Student: How does a nanobody grip a surface where charged helical side chains sit beside nonpolar patches and exposed loop backbone? That is the problem on this DUF1311 domain-containing protein from Methylobacterium.

The target is: MMVLSARSLAMKQACLAVLMLWSTAAAAEVPTLCADAPNQIEGTLCAKRKLDDAEVGLAKVQDALQAKLDPNGRRNLDLAQKAWRRFRDLECQLETGYDAEHPDRNGSIMPMLIGECETAMTERRTHDLTDQLACPGGDMSCER

The starting binder is: EVQLVESGGGLVQAGGSLRLSCVASGISLSNNWVAWYRQPPGNERDWVATINSDITYYADSVKGRFTVSRDNAKNTLYLQMNSLEPEDTATYYCWDFFFKIWGQGTLVTVSS

Co-folded model of the target and the binder:
């Protein structure tokens, strides 16, 4: 009677299903937090990419604002950005405990922590300059 | 693919000056944190100077004699070394904080 051929078919299908389930576990996902990266090198690369993207976003808003400002406004923006960048770097050194006199002796996660701190501050600065773009300096008609 | 390449080393008499260059490729130095180190013959690497954006730090042994600077248009870090002493003889390296990458080094020899 035909009972043996049906069992052989069901076993082959079960093996294929098990193999397919294992292959889906290898899907690469970009971590939402750089601390969730698979190792410290990848965590640092994650933080550096996020910082680089934030710097691009800031540069775009800064360029747009420069195009709208007069010579006095461009000079003021340049001075403000220099002071802000110095503050950002010093604040992130403070928050993380970075030691600039022994830069190679900081903990192995320090580059990731610095990159994350600077990303957050850069994104906040981009927001602030975007608000300025809507109301450039010297435009008394702007409202909040 | 990130590389740092030092140059400008050579033989100089005590009291002389030399400018080292570190050219970066694959990264932009404008937003990176970078340092100079030196390794005297037969000794460990010693920290010389750090530049994080516009903020500079110097080892006590080089303060007032060495100046670190950056040219963002050339993607280049500089170390200006003045009033050189025989104790400054070393291989000089630049180092990137984010990628933890060393250059290959450039030899400075200061003779009396």
């Amino acid at each position: 009677m035909m009972v043996l051929s049906a069992r052989s078919l069901a076993m082959k299908q079960a093996c294929l299903a098990v193999l397919m389930l294992w292959s889906t576990a290898a899907a690469a996902e970009v971590p939402t937090l750089c601390a969730d990266a698979p190792n410290q090198i990848e965590g640092t690369l994650c933080a550096k990419r996020k910082l680089d993207d934030a710097e691009v976003g800031l540069a775009k808003v800064q360029d747009a604002l420069q195009a709208k400002l007069d010579p006095n406004g461009r000079r003021n923006l340049d001075l403000a950005q220099k002071a802000w960048r110095r503050f950002r770097d010093l604040e992130c050194q403070l928050e993380t405990g970075y030691d600039a006199e022994h830069p190679d002796r900081n903990g192995s996660i320090m580059p990731m922590l610095i990159g994350e701190c600077e990303t957050a501050m850069t994104e906040r600065r981009t927001h602030d300059l975007t608000d300025q773009l809507a109301c450039p300096g010297g435009d008394m008609s702007c409202e909040r | 693919e990130v590389q740092l390449v030092e140059s400008g080393g050579g033989l100089v008499q005590a009291g002389g000056s030399l400018r080292l260059s570190c050219v970066a490729s694959g990264i932009s130095l404008s937003n990176n944190w970078v340092a100079w180190y030196r390794q005297p013959p037969g000794n460990e690497r010693d920290w010389v100077a750090t530049i994080n954006s516009d903020i500079t730090y110097y080892a006590d042994s080089v303060k007032g004699r060495f100046t670190v600077s950056r040219d963002n248009a050339k993607n280049t870090l500089y170390l200006q070394m003045n009033s050189l002493e025989p104790e400054d003889t070393a291989t000089y390296y630049c180092w990137d904080f984010f990628f933890k990458i060393w250059g290959q080094g450039t030899l400075v020899t200061v003779s009396s």

Tutor: It has to cover nonpolar surface while finding partners for the polar groups it takes away from water. All structures and binding effects here are computed predictions, not measurements. Numbering runs sequentially along each chain, without an antibody scheme.

Student: Each step starts from the best design so far. In the binder's CDR2, T50 hydrogen-bonds to the backbone of target A100. What does T50Y do?

Tutor: Predicted affinity decreases. Tyrosine packs against and hydrogen-bonds to target Y98, but the backbone bond goes, as does binder Y37's contact with target P103. The ring may be too bulky beside this loop.

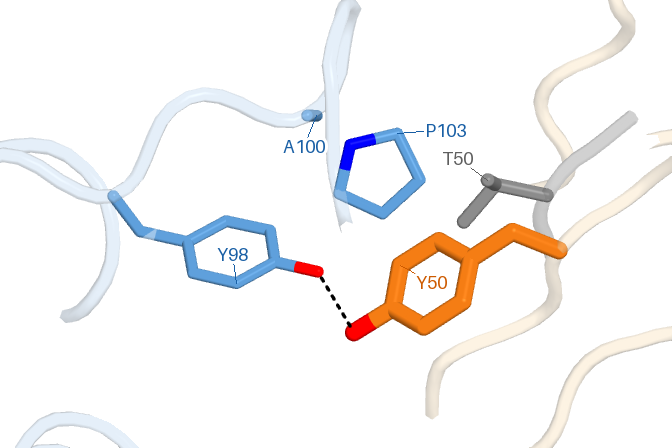
T50Y near target Y98, A100 and P103, with the old side chain gray, the new one orange and target residues blue. Dashes in these pictures mark polar contacts in a single prediction; the description keeps to bonds found in a majority of the models.

Student: N31 in CDR1 only grazes target E55 and R85. What about N31Y?

Tutor: Predicted affinity holds about level, so the mutation is not kept. The ring rests against target R85, apparently adding little.

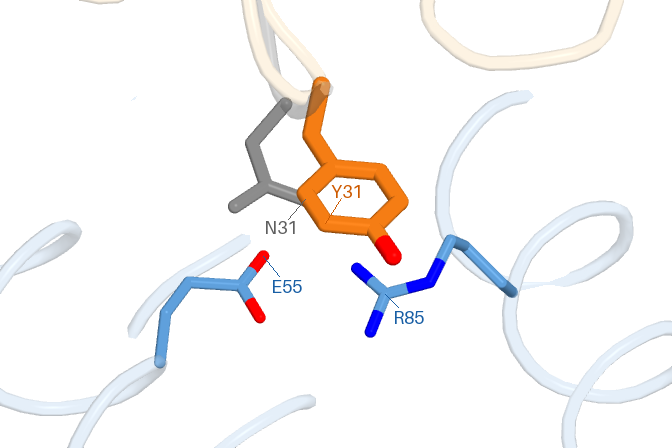
N31Y beside target E55 and R85.

Student: And D54H in CDR2, where the aspartate just brushes target R86?

Tutor: It decreases predicted affinity. Histidine lies against target R85, while binder N32 loses its bond to target K48 and binder F98 trades target I114 for T44. These shifts offer no clear explanation.

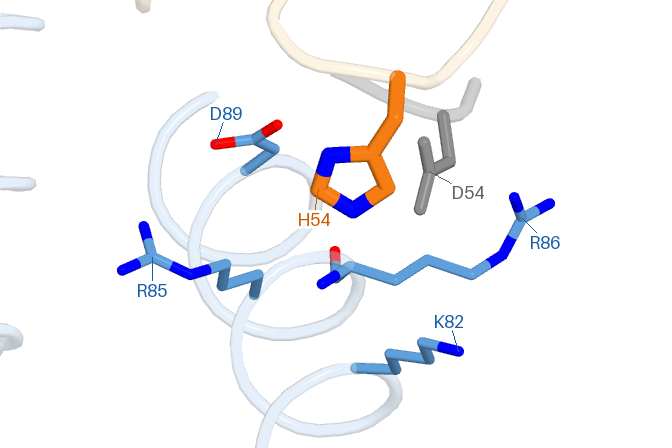
D54H among target K82, R85, R86 and D89.

Student: D54L replaces the same aspartate, together with F97Y in CDR3, where phenylalanine contacts target Y98, M110, P111 and I114. What follows?

Tutor: Predicted affinity decreases sharply, and the binder cannot be placed reliably. A hydroxyl may suit that largely nonpolar patch poorly, but either mutation could be responsible.

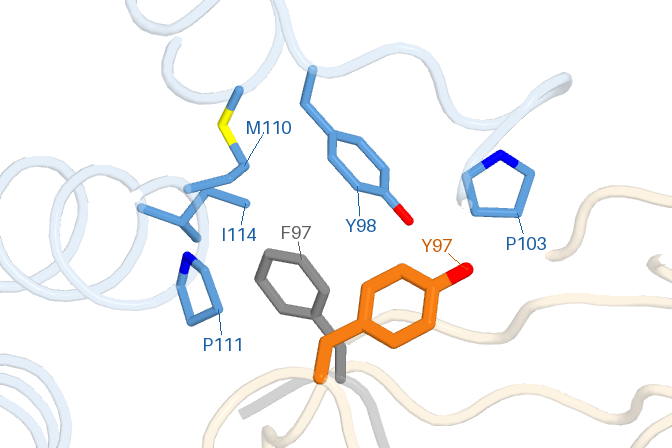
F97Y with target Y98, M110, P111 and I114.

Student: T50G changes the residue bonded to target A100, and F98H changes a CDR3 ring lying against target K48, P111 and I114. How does the pair fare?

Tutor: There is a large decrease in predicted affinity, with no trustworthy binding geometry. Glycine may loosen CDR2, and histidine is more polar than phenylalanine, but their effects are not separated.

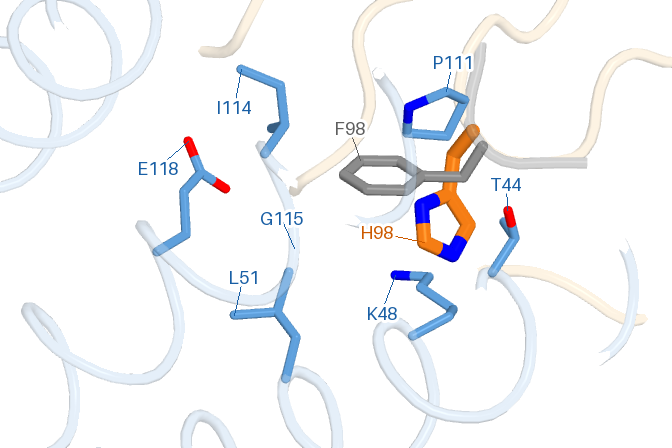
F98H, laid onto the earlier design's pose, near target K48, P111 and I114.

Student: W95 in CDR3 sits against target P103 and D104. What happens with W95N?

Tutor: Predicted affinity hardly changes, and W95 stays. Asparagine makes no lasting contact, and binder Y37 loses its hold on the same two target residues. New packing elsewhere, including binder F98 against target T44 and L51, may compensate.

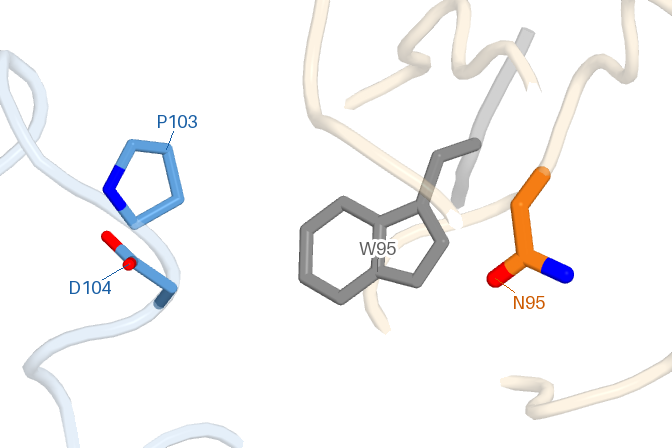
W95N beside target P103 and D104.

Student: Binder S53 hydrogen-bonds to target D89, F97 covers the patch around target I114, and K100 contacts target P111 and the S108 backbone. What do S53D, F97V and K100S do together?

Tutor: They decrease predicted affinity. D53 forms a salt bridge with target R88 but sits near the like-charged D89. V97 retains only target P111, and S100 has no stable partner. Repulsion and lost packing could both contribute.

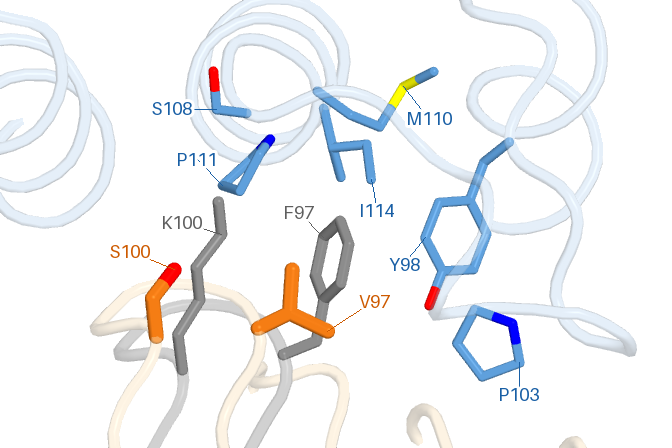
F97V and K100S near target Y98, S108, P111 and I114.

Student: T50V, S53R and Y57G replace CDR2 residues that hydrogen-bond to target A100, D89 and Q93, respectively. What is the result?

Tutor: Predicted affinity decreases, and the binder docks differently. V50 meets target I41, G57 scarcely reaches it, and R53 bonds to the backbone of target D104. Replacing three polar anchors probably undermines the original arrangement.

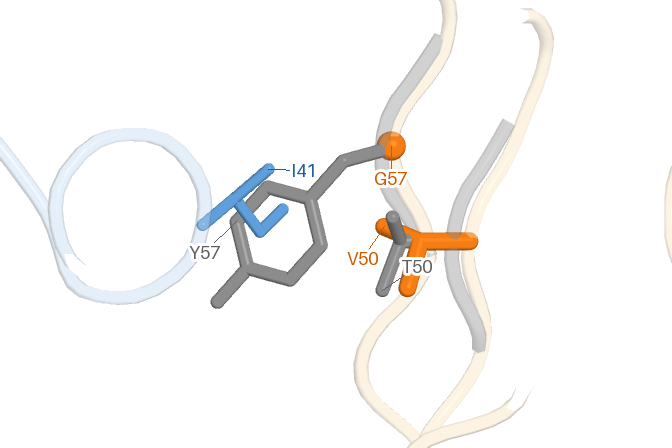
T50V and Y57G near target I41, with the old binder laid onto the new pose.

Student: Y57 bonds to target Q93 and touches A100, while binder F98 contacts target K48, P111 and I114. What about Y57F with F98W?

Tutor: Predicted affinity is essentially unchanged, so neither is adopted. F57 keeps target A100 but loses the Q93 bond, while W98 adds target L51 and G115. Gain and loss may cancel.

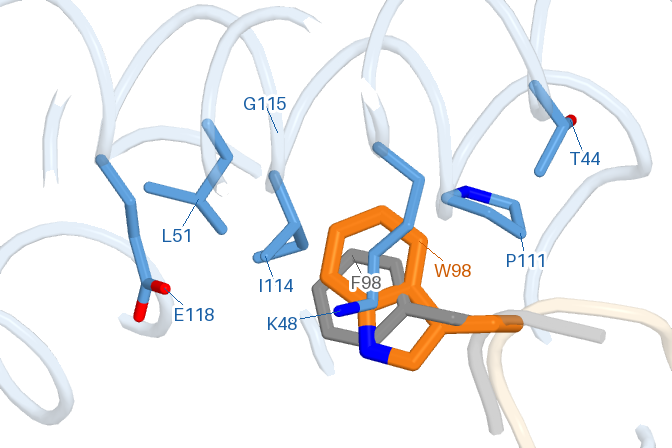
F98W among target K48, L51, P111, I114 and G115.

Student: F98S replaces that same phenylalanine, and F99G replaces its neighbor, which rests on target L45. What happens?

Tutor: Predicted affinity decreases steeply. S98 only skims target T44, G99 holds nothing steadily, and binder K100 leaves target P111. Removing both rings likely sacrifices much of the buried nonpolar surface.

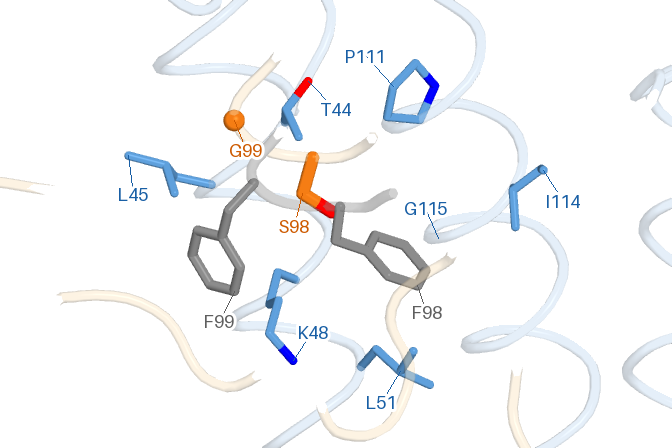
F98S and F99G near target T44, L45, K48 and P111.

Student: W33 in CDR1 contacts target D89, Q93, Y98 and I114, and binder S53 bonds to target D89. How do W33Y and S53T fare?

Tutor: Predicted affinity increases, making this the best design so far. Y33 keeps target Y98 and I114 and hydrogen-bonds to E118. T53 keeps the bond to target D89 and packs against it and R85. Both combine packing with a hydroxyl, which may suit this mixed surface, though neither can be credited alone.

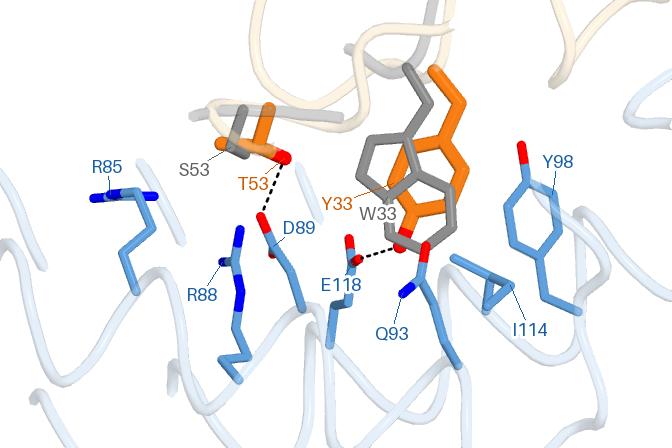
W33Y and S53T with target R85, D89, Y98, I114 and E118.

Student: In that design, binder I55 contacts target R86 and L90, F97 covers the patch around target I114, and K100 only brushes the loop around target S108. What do I55L, F97M and K100R bring?

Tutor: An increase in predicted affinity, and all three carry forward. L55 rests on target L90, M97 on target Y98, P111 and I114, and R100 on target S108. Binder N31 also gains a bond to target D52. Each mutation preserves nonpolar character or charge, so improved fit somewhere among them is plausible.

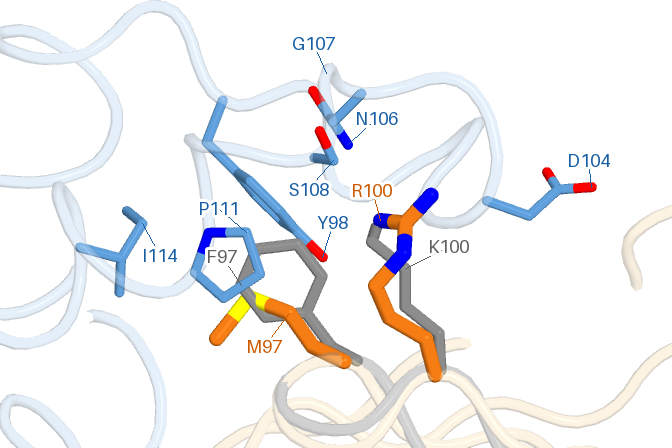
F97M and K100R near target Y98, S108, P111 and I114.

Student: N52 in CDR2 now hydrogen-bonds to target D89. What does N52A do?

Tutor: Predicted affinity increases, and A52 joins the best design so far. Alanine packs against target D89, the backbones of binder T53 and D54 gain bonds to that aspartate, and D54 meets target R85. The smaller side chain probably lets the loop's backbone settle around the carboxylate.

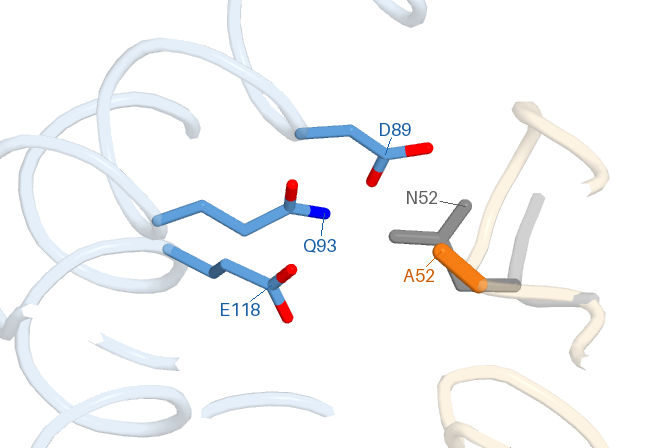
N52A with target D89, Q93 and E118.

Student: Binder D54 now lies against target R85 and R86, and F98 against target K48, L51, P111 and G115. What about D54E with F98H?

Tutor: Predicted affinity stays much the same, and neither is retained. E54 preserves the aspartate's contacts. H98 touches target T44 and P111, and new bonds from binder S28 and N32 to target K48 may offset the reduced packing. Histidine is thus tolerated here, unlike its earlier pairing with T50G in a different background.

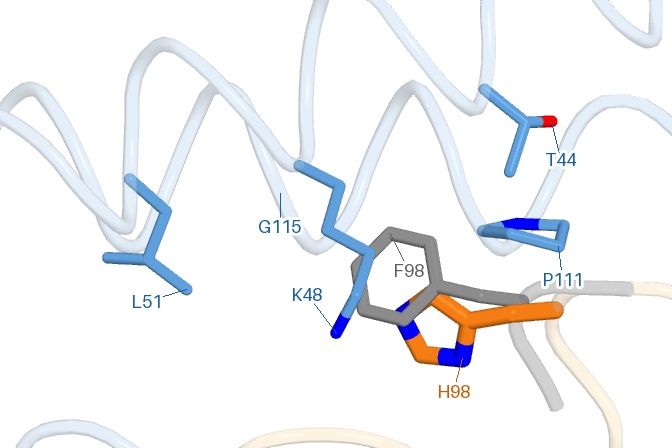
F98H among target T44, K48, L51, P111 and G115.

Student: D54V changes that same aspartate, and Y57F a ring that bonds to target Q93 and touches A100 and E101. What is the effect?

Tutor: There is little change in predicted affinity, so the best design so far stands. V54 keeps the packing and the backbone bond to target D89, suggesting that charge is dispensable there. F57 contacts target Q93 and A100 without a hydrogen bond.

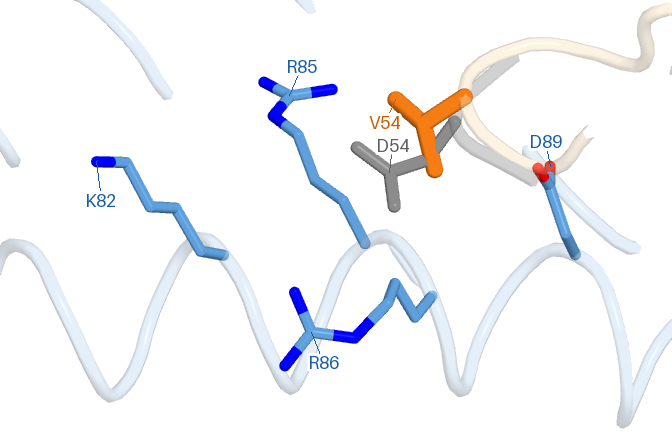
D54V beside target K82, R85, R86 and D89.

Student: Binder A52 sits against target D89, and F98 spans target K48, L51, P111 and G115. How about A52F with F98P?

Tutor: Together they decrease predicted affinity. F52 reaches target D89 and E118, but P98 retains only target P111. Lost packing, proline's backbone constraint or crowding in CDR2 could be responsible.

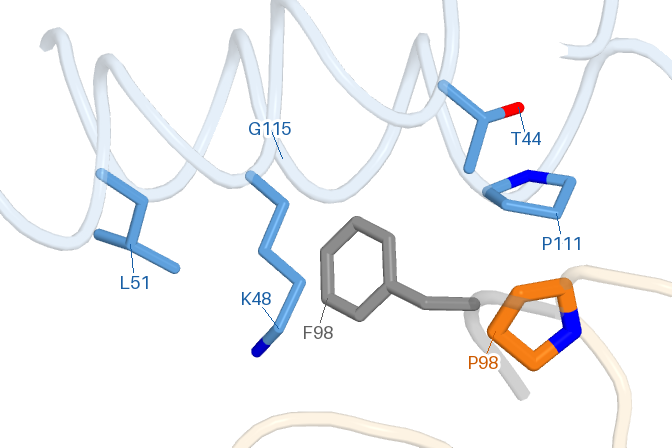
F98P near target K48, L51, P111 and G115.

Student: A35 in CDR1 makes only glancing contact with target P103. What does A35D do?

Tutor: Predicted affinity decreases greatly. D35 finds no steady partner, and binder Y37 loses target P103 and the D104 backbone. W95N tolerates similar losses, so the likelier cost is burying an unpaired charge near an acidic target loop.

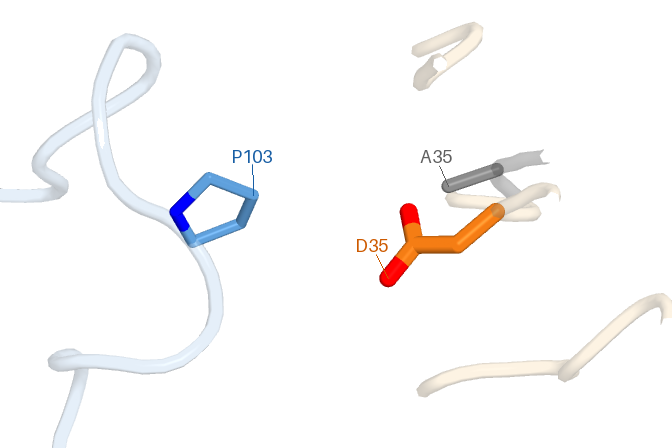
A35D beside target P103.

Student: Which design is best overall?

Tutor: The one carrying W33Y, N52A, S53T, I55L, F97M and K100R. Its predicted affinity is far above the starting binder's, and its interface is modelled with confidence.

Its sequence is: EVQLVESGGGLVQAGGSLRLSCVASGISLSNNYVAWYRQPPGNERDWVATIATDLTYYADSVKGRFTVSRDNAKNTLYLQMNSLEPEDTATYYCWDMFFRIWGQGTLVTVSS

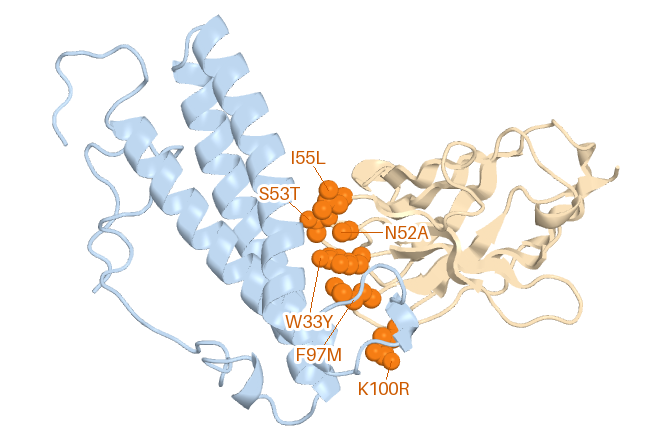
The whole final complex, with the target pale blue, the binder pale orange and side chains that differ from the start as orange spheres.

Student: So what does this target want from a binder?

Tutor: The predictions favor substantial nonpolar side chains in CDR3: M97 against target Y98, P111 and I114, F98 beside target K48 and L51, and F99 on target L45. Next to them, R100 bonds to the backbone of target N106 and G107.

Around target D89, they favor a small residue at binder position 52, a hydroxyl at 53 and backbone hydrogen bonds from 53 through 55, with L55 covering target L90. Binder Y33 and Y57 supply rings whose hydroxyls can pair with polar groups, and both bond to target Q93 in the final design. Binder T50 and the framework's Y37 and W47 hold the target loop from A100 to D104.

Binder positions 31 and 95 appear more forgiving, as does 54 for some substitutions. The predictions disfavor aspartate at 35, tyrosine at 50 and histidine at 54, along with combinations that strip both rings from 98 and 99 or replace several CDR2 hydrogen-bonding residues at once.